Student: The target is the HIT domain-containing protein from Paraburkholderia phenazinium, possibly just one domain of it, and the binder is a 66-residue minibinder.
Target sequence: MRNAGSLPTIIDTNQATISPRCNRASGQMWQLARMDNPTLTTHAMESSEIYQSGFYTLSQAHGFRLPGYLILSSNTPVSRFSDLPLQADADLGACIRLADTLLHTLLAPERVYVLRFGESIEAIHFHIIPRTNEIALQFSAPDQVQPGLNGADIASWIWHNHDALGYSDMDIDSFIQRARQFVKETRSLN
Starting binder sequence: SMSPAEEARETIEEFEELLKGVSGPPGEIMAKALEAMRIQLKKEDYAQVEKYADIFDRVAARAARQ

Here is the predicted structure of the unmutated complex.
Amino acid sequence: MRNAGSLPTIIDTNQATISPRCNRASGQMWQLARMDNPTLTTHAMESSEIYQSGFYTLSQAHGFRLPGYLILSSNTPVSRFSDLPLQADADLGACIRLADTLLHTLLAPERVYVLRFGESIEAIHFHIIPRTNEIALQFSAPDQVQPGLNGADIASWIWHNHDALGYSDMDIDSFIQRARQFVKETRSLN
Amino acid sequence: SMSPAEEARETIEEFEELLKGVSGPPGEIMAKALEAMRIQLKKEDYAQVEKYADIFDRVAARAARQ
């Protein structure tokens, strides 16, 4: 059904770009309703989880259709950093470093944003966002040497326009599997 | 054999036609990439023309899969 009807050879004789069928049956949906209970997660890895440390869990966000939009959540459901167990301090740094390395390796973004506002969910969590040149194109002159970009404006644009980037469920699933493999390989090398 | 400028102009013309078939936010992104190509072509910066052409191609391919 997802046949575009005109599967364009996008531009060039170089490559026939075929609109691959979007796998609607694989829309076995990340039961996002279960994301509303991360603090009560059983020990089974959820369908979007990439890595769990002693104090944090790193996941692909369900609310944003952008491969590599990550959520790093504290495993303890507290709203203030001063309420985290003391041992969580170093673990946070390690998790952020892992997320940054993962995103740069898999997606080569121009920036990785790390944001926390705390307005919606009690548990502490960070948005870790791969800001690519495609996204930046909306906000700067093409030949700008020093970016005058406003990260808050860009993050807002992502929140409102991520569906329109055109990523499929397969693109998200593929990213999750690649991210899990990256973590596995990185940890085995240590 | 075509010069880099002739190749860039031909690609821009093809992208202009392709853009007509794409609506909504993917089309907006493609349009910005196309304008960036025009700007870089005027500067004769063909490497940058190709960079923005790659963005256009990626967004178009994703849109076509939907």
């Amino acid at each position: 059904m997802r046949n575009a009807g005109s599967l364009p050879t996008i531009i060039d004789t170089n490559q026939a770009t075929i609109s691959p069928r979007c796998n609607r049956a694989s829309g076995q949906m990340w039961q996002l309703a279960r994301m509303d209970n991360p603090t009560l997660t059983t020990h089974a890895m959820e369908s979007s989880e990439i890595y769990q440390s002693g104090f944090y869990t790193l996941s692909q966000a369900h609310g944003f259709r952008l491969p590599g939009y990550l959520i790093l959540s504290s495993n303890t459901p507290v709203s203030r950093f001063s309420d985290l167990p003391l041992q969580a301090d170093a673990d946070l740094g390690a998790c952020i470093r892992l997320a940054d390395t993962l995103l740069h390796t898999l997606l080569a973004p121009e920036r990785v944003y790390v944001l926390r506002f705390g307005e919606s969910i009690e548990a502490i969590h960070f948005h870790i966002i791969p800001r690519t040149n495609e996204i930046a194109l909306q906000f700067s002159a093409p030949d700008q040497v020093q970016p005058g970009l406003n990260g808050a404006d860009i993050a807002s644009w992502i929140w409102h326009n991520h569906d329109a980037l055109g990523y499929s469920d397969m693109d998200i699933d593929s990213f999750i599997q690649r991210a899990r493999q990256f973590v596995k390989e990185t940890r085995s090398l240590n | 054999s075509m010069s880099p400028a002739e190749e860039a102009r031909e690609t821009i013309e093809e992208f202009e036609e392709l853009l007509k078939g794409v609506s909504g936010p993917p089309g907006e992104i493609m349009a910005k990439a196309l304008e960036a190509m025009r700007i870089q072509l005027k500067k004769e910066d063909y490497a940058q023309v190709e960079k923005y052409a790659d963005i256009f191609d990626r967004v178009a391919a994703r849109a076509a899969r939907q």
What kind of protein is this, and where does the binder sit?

Tutor: HIT proteins are named for a histidine triad motif and typically act on nucleotides. The modelled site combines a helix carrying N133, E134, L137 and Q138, a loop around S140, P142 and D143, a stretch from D163 to S168, and the acidic residues E110 and D171. So it offers greasy patches edged with negative charge. The binder answers with helices 2 and 3. In helix 2, I29 packs on target L165, K32 on L137, and A36 and I39 on P142, while K43 pairs with D143. In helix 3, Y52 and I55 cover L137, R58 hydrogen-bonds to N133, R62 pairs with E134, and R65 pairs with D171.

Student: How far can I trust what you tell me about binding?

Tutor: Treat it as prediction: both the structures and the outcomes come from a computer model, and no assay has tested them.

Student: The first round combines Q40->A, D57->L and V59->P. Binder Q40 grazes target P142 and D143, D57 has no steady target contact, and V59 packs on E134. Would the set help or hurt the interaction with the target?

Tutor: Hurt, and by a large margin in the prediction. The model no longer finds a placement it trusts, so there are no new contacts to read. Proline tends to break helices, and position 59 is inside helix 3, so V59->P is a likely contributor, but the round doesn't separate the three. The starting design remains the current lead.

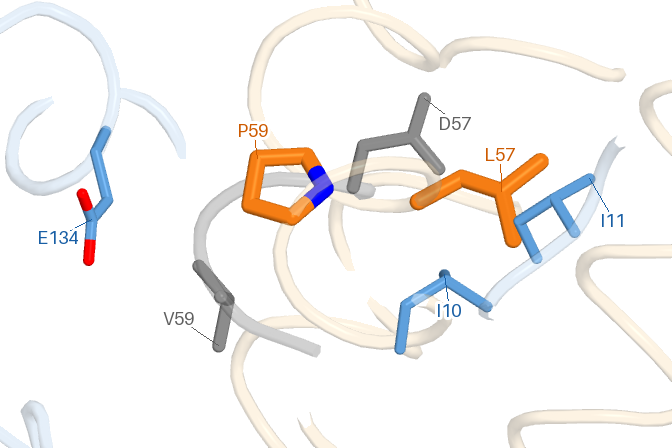
Close-up of V59->P and D57->L laid onto the earlier design's pose, with old side chains gray, new ones orange, and target residues I10, I11 and E134 blue. Throughout, dashed lines are the polar contacts of just the one model drawn; the discussion ignores those that don't recur across predictions.

Student: Next come F56->A and R62->G, both in helix 3. F56 has no steady target contact. R62 pairs with target E134, hydrogen-bonds to the backbone of L165, and packs on G166 and Y167. Does this pair raise, lower or preserve binding?

Tutor: It lowers it, with a large predicted drop and again no trustworthy placement. Glycine has no side chain to replace what R62 does, which probably matters. F56->A could also contribute, and the two aren't tested apart. The lead is unchanged.

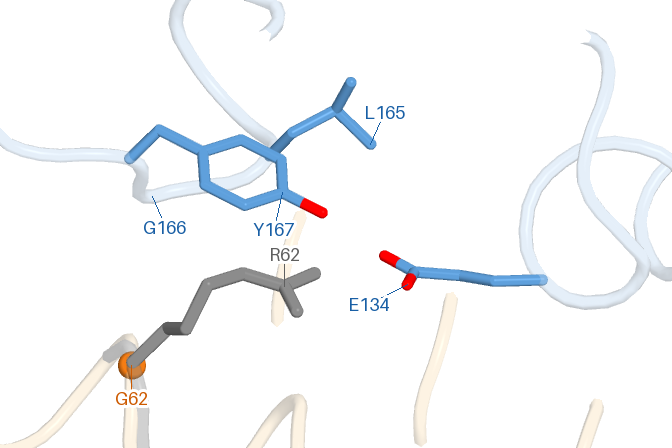
Close-up of R62->G laid onto the earlier design's pose, with target residues E134, L165, G166 and Y167.

Student: Now a single mutation, K51->Y in helix 3, where the lysine makes no steady target contact. May I ask whether this variant binds more or less avidly than the current lead?

Tutor: More avidly, according to the prediction, and K51->Y is carried forward. Y51 now hydrogen-bonds to target E110 and packs on E110 and N133. The pose shifts a little, and V59 loses its packing on E134. A likely reason is that tyrosine brings both a broad aromatic surface and a polar hydroxyl to a spot that was idle.

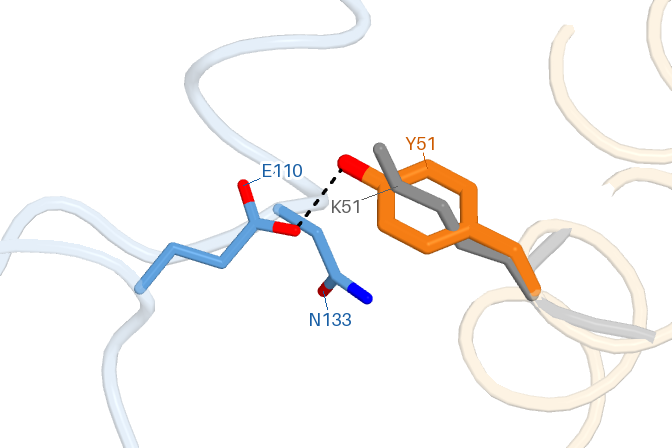
Close-up of K51->Y, with the old binder laid onto the new pose, beside target residues E110 and N133.

Student: With Y51 in place, consider R58->K. R58 hydrogen-bonds to target N133. If we introduce the lysine, should we expect the binder to improve?

Tutor: Yes, improvement is expected, and K58 joins the lead. It keeps the hydrogen bond to N133 and adds a salt bridge with E134. Positive charge suits that acidic residue, though arginine is positive too, so charge alone doesn't explain why lysine does better.

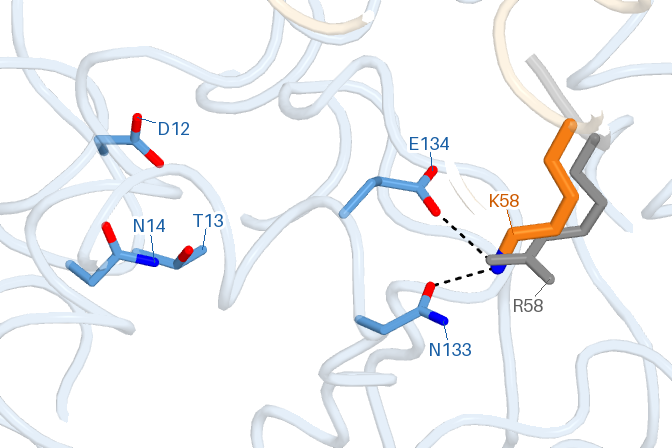
Close-up of R58->K, with target residues D12, T13, N14, N133 and E134.

Student: I'm deciding whether to order R62->M. In the current lead, R62 has all the contacts you described, plus a hydrogen bond to target Y167. Is the variant better or worse?

Tutor: Worse; predicted binding drops sharply. M62 only packs on Y167. The pose moves, so P25 gains packing on G166, I29 gains packing on Q138, and K32 gains a hydrogen bond to the backbone of Q138, but I39 leaves P142 and R65 loses its salt bridge with D171. Methionine is greasy and uncharged, so it can't pair with E134, which probably accounts for much of the loss. R62 stays.

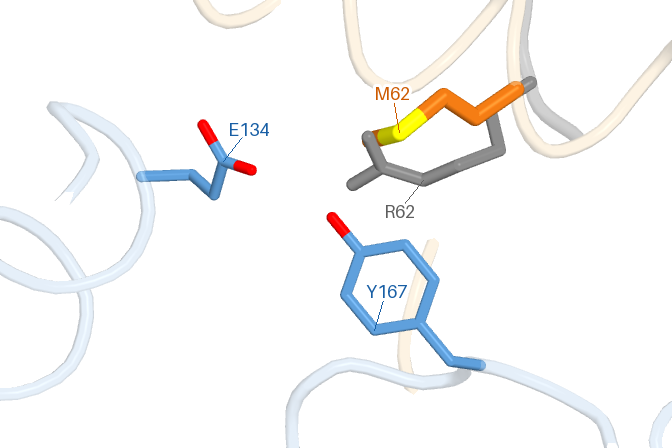
Close-up of R62->M, with the old binder laid onto the new pose, beside target residues E134 and Y167.

Student: The next round changes I29->Y, K32->S and K58->Y together. I29 packs on target L165, K32 on L137, and K58 holds N133 and E134. Is this likely to be harmful to binding?

Tutor: Yes, likely very harmful, with no confident placement predicted. Two of the three mutations remove a positive charge, and K58->Y gives up the charge that pairs with E134. That may be part of it, but the round can't say which mutation does the damage. The lead stands.

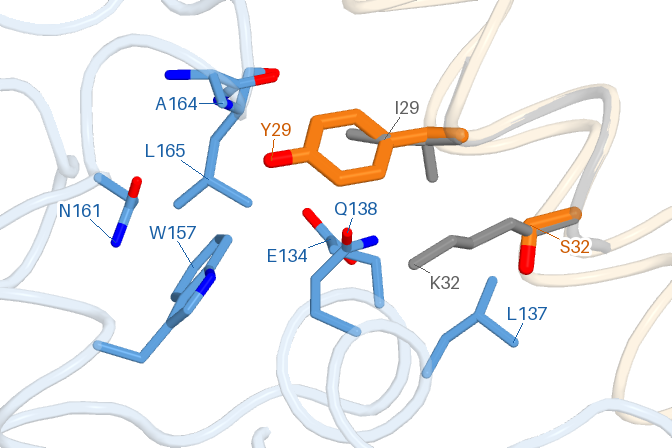
Close-up of I29->Y and K32->S laid onto the earlier design's pose, with target residues E134, L137, Q138, W157, N161, A164 and L165.

Student: Then P25->S, E35->N and V59->M. P25 packs on target A164, E35 touches nothing steadily, and V59 only grazes E134. Would this set help or hurt?

Tutor: Help, by prediction, and all three mutations are carried forward. S25 still packs on A164, N35 still makes no steady target contact, and M59 packs on E134. Methionine's longer side chain may explain that renewed contact. It is the clearest change at the interface, but the gain belongs to the set, since no variant isolates its members.

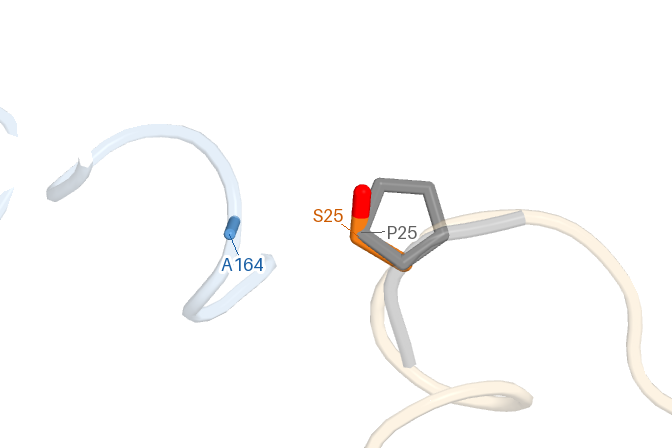
Close-up of P25->S, with target residue A164.

Student: Now K32->Y with K43->R, both in helix 2. K32 packs on target L137 and hydrogen-bonds to Q138, while K43 hydrogen-bonds to the backbone of P142. Does the pair raise, lower or preserve binding?

Tutor: It lowers it, with a large predicted loss and no reliable placement. K43->R keeps its positive charge, whereas K32->Y swaps a flexible charged chain for a bulky ring. That makes position 32 the natural suspect, but this round alone doesn't prove it. Both lysines stay.

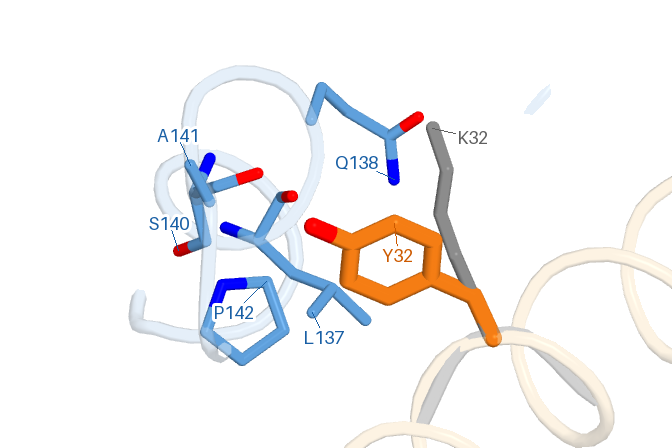
Close-up of K32->Y laid onto the earlier design's pose, with target residues L137, Q138, S140, A141 and P142.

Student: What about A36->K, also in helix 2? A36 packs on target P142. Is the variant predicted to bind more or less avidly than the current lead?

Tutor: About equally avidly, so A36 stays in the lead. K36 packs on L137 instead of P142. One nonpolar contact seems to be traded for another, which fits a flat result.

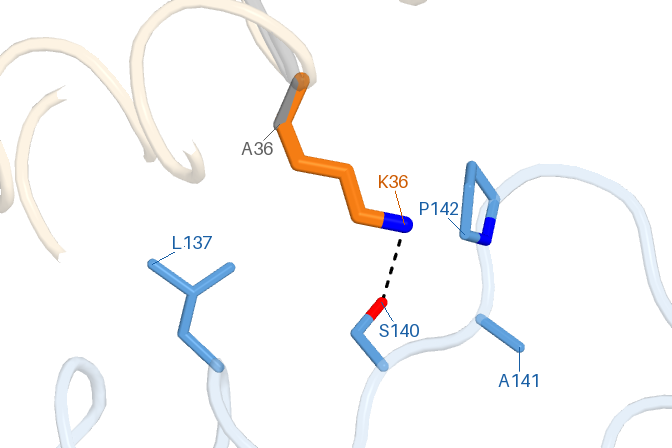
Close-up of A36->K, with the old binder laid onto the new pose, beside target residues L137, S140, A141 and P142.

Student: Consider putting lysine back at position 51, Y51->K. Y51 hydrogen-bonds to target E110 and packs on E110 and N133. Should we expect the binder to improve?

Tutor: No, expect a steep decline. K51 hardly reaches E110, and although K58 gains packing on E134, the prediction still falls far. Lysine has the right charge for E110 but lacks the aromatic surface, so charge alone seems not to be enough here. Y51 stays.

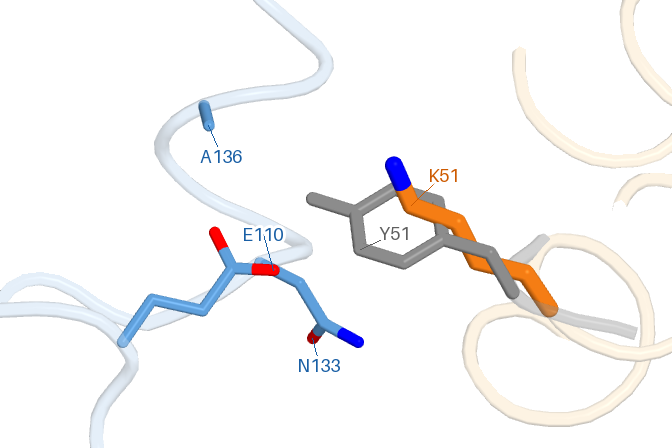
Close-up of Y51->K, with target residues E110, N133 and A136.

Student: I'm weighing up I39->K together with I55->K. I39 packs on target P142 and D143, and I55 on N133, E134 and L137. Better or worse than the current lead?

Tutor: Much worse, by prediction, with no confident placement. Both mutations put a charge where a greasy side chain was packing, a likely cost beside P142 and L137. How the loss divides between them is unknown. Both isoleucines stay.

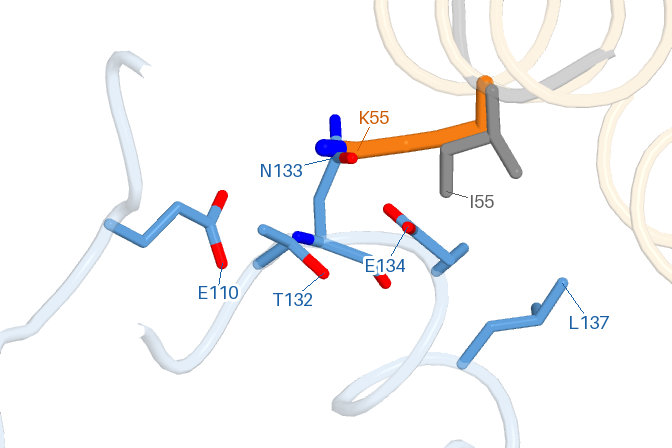
Close-up of I55->K laid onto the earlier design's pose, with target residues E110, T132, N133, E134 and L137.

Student: Next, A33->R with R62->L. A33 only brushes target L137, while R62 still holds E134, L165, G166 and Y167. Is the pair likely to be harmful?

Tutor: Yes, likely very harmful, and the model can't place the variant with confidence. Leucine, like methionine before it, can't form the salt bridge with E134. That fits the loss, though A33->R may add to it. The lead is unchanged.

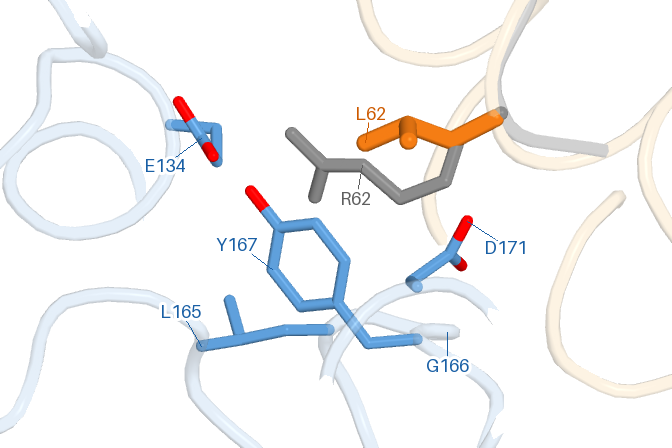
Close-up of R62->L laid onto the earlier design's pose, with target residues E134, L165, G166, Y167 and D171.

Student: Now a gentler swap, I39->L, at the residue that packs on target P142 and D143. Help or hurt?

Tutor: Neither, really; predicted binding is about the same. L39 keeps its packing on P142 but loses D143. Leucine and isoleucine are similar in size and greasiness, which probably explains the small effect. I39 stays in the lead.

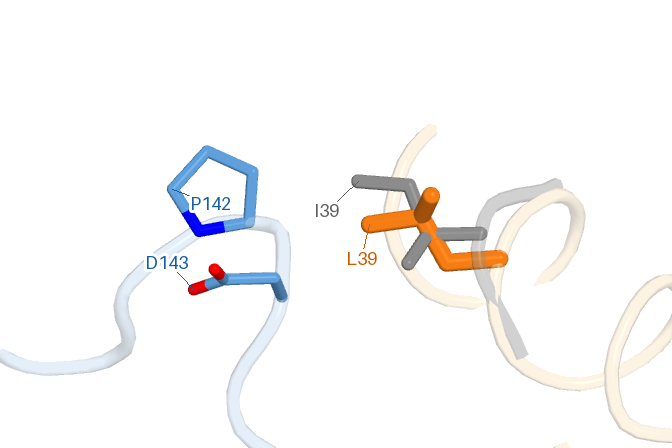
Close-up of I39->L, with target residues P142 and D143.

Student: Then A33->F, M59->R and R62->W together. A33 grazes target L137, M59 packs on E134, and R62 has its usual contacts. Does the set raise, lower or preserve binding?

Tutor: It lowers it greatly in the prediction, with no trusted placement. Tryptophan is large but uncharged, so the pairing of R62 with E134 is lost again. M59->R does add a positive charge near E134, but that evidently doesn't rescue the set. The separate effects remain unknown, and the lead stands.

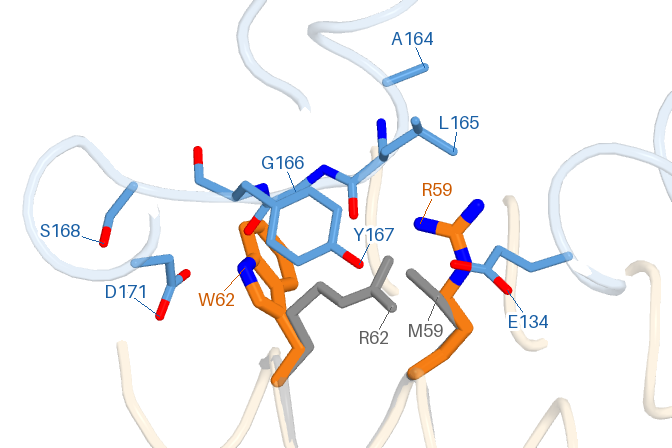
Close-up of R62->W and M59->R laid onto the earlier design's pose, with target residues E134, A164, L165, G166, Y167, S168 and D171.

Student: What of E7->I in helix 1, where the glutamate has no steady target contact? Would it bind more or less avidly?

Tutor: Equally avidly, as far as the prediction shows. I7 makes no steady target contact either, so there is little at the interface to change. E7 stays.

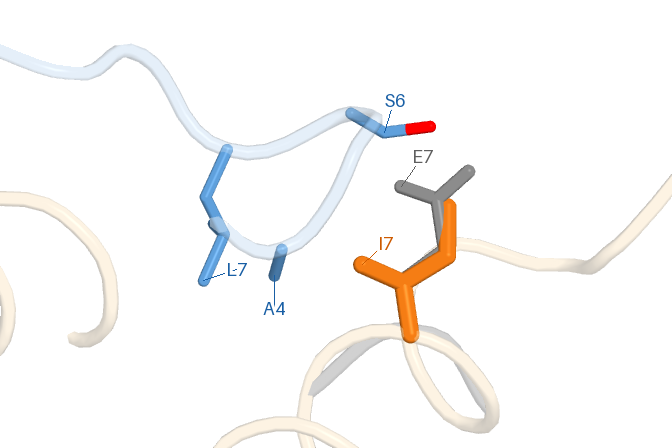
Close-up of E7->I, with the old binder laid onto the new pose, beside target residues A4, S6 and L7.

Student: Now K32->W on its own. K32 packs on target L137 and hydrogen-bonds to Q138. Should we expect improvement?

Tutor: No, expect a large decline, with no confident placement. This time position 32 is tested alone. Tryptophan is bulky and uncharged, and it probably can't fit where the slim lysine does. K32 stays.

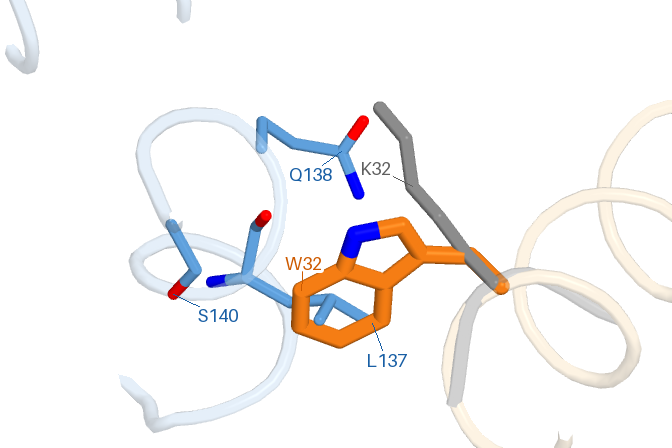
Close-up of K32->W laid onto the earlier design's pose, with target residues L137, Q138 and S140.

Student: And A8->F with P26->I? A8, in helix 1, has no steady target contact, and P26, in helix 2, grazes A164 and G166. Better or worse than the current lead?

Tutor: Better, by prediction, and both mutations are carried forward. I26 packs on G166, and neighbouring S25 now hydrogen-bonds to the backbone of A164. F8 still has no steady target contact. The greasy isoleucine plausibly helps at the interface, but the two mutations arrive together, so neither can claim the gain.

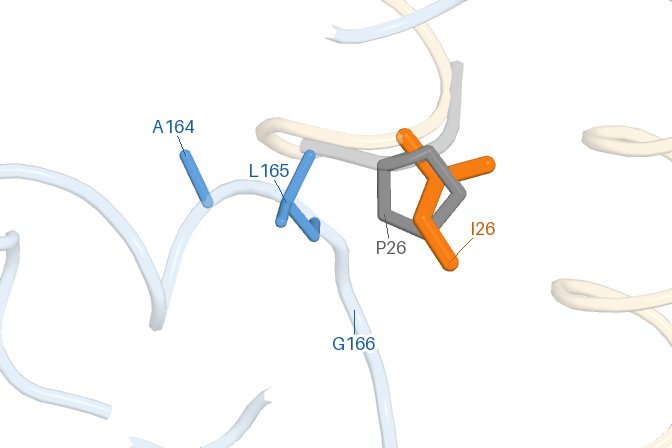
Close-up of P26->I, with target residues A164, L165 and G166.

Student: Where does that leave us?

Tutor: That was the last round, so this lead is the best design overall, and it is predicted to bind far better than the start. It carries A8->F, P25->S, P26->I, E35->N, K51->Y, R58->K and V59->M.
Final binder sequence: SMSPAEEFRETIEEFEELLKGVSGSIGEIMAKALNAMRIQLKKEDYAQVEYYADIFDKMAARAARQ

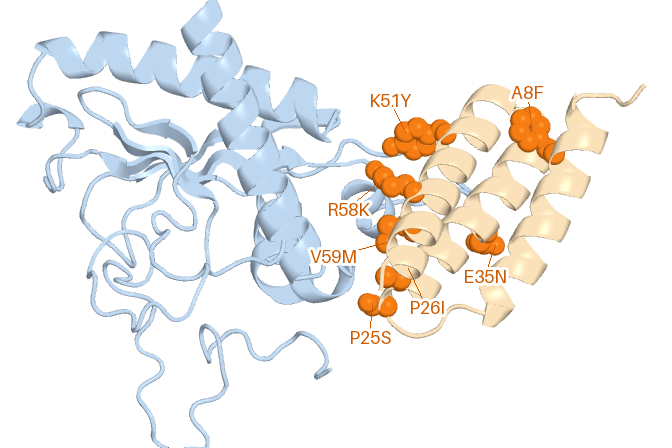
The whole final complex, with the target in pale blue, the binder in pale orange, and side chains that differ from the start as orange spheres.

Student: So what does this target want from a binder?

Tutor: The predictions favor positive charge facing the acidic residues. R62 matters most clearly: methionine alone is far worse there, and glycine, leucine and tryptophan all fail in combinations. At 58, lysine beats arginine, reaching both N133 and E134. K32 should stay too, since tryptophan alone is very costly, and tyrosine and serine fail in company.

Position 51 favors tyrosine against E110 and N133, with lysine the poorer choice in both directions tested. Greasy side chains suit 39 and 55, near P142 and L137. Leucine serves as well as isoleucine at 39, while lysines at both positions together are ruinous.

Other lessons are softer. M59, S25 and I26 make sensible contacts with E134, A164 and G166, but each arrived in a group. Position 36 accepts alanine or lysine, and position 7 seems indifferent to isoleucine. Changes at 29, 33 and 43 were only tried alongside others, so their own effects stay open.

What to avoid, then, is stripping the charge from R62, forcing a bulky ring in at 32, burying lysines in the greasy patch, and, more tentatively, placing proline within helix 3.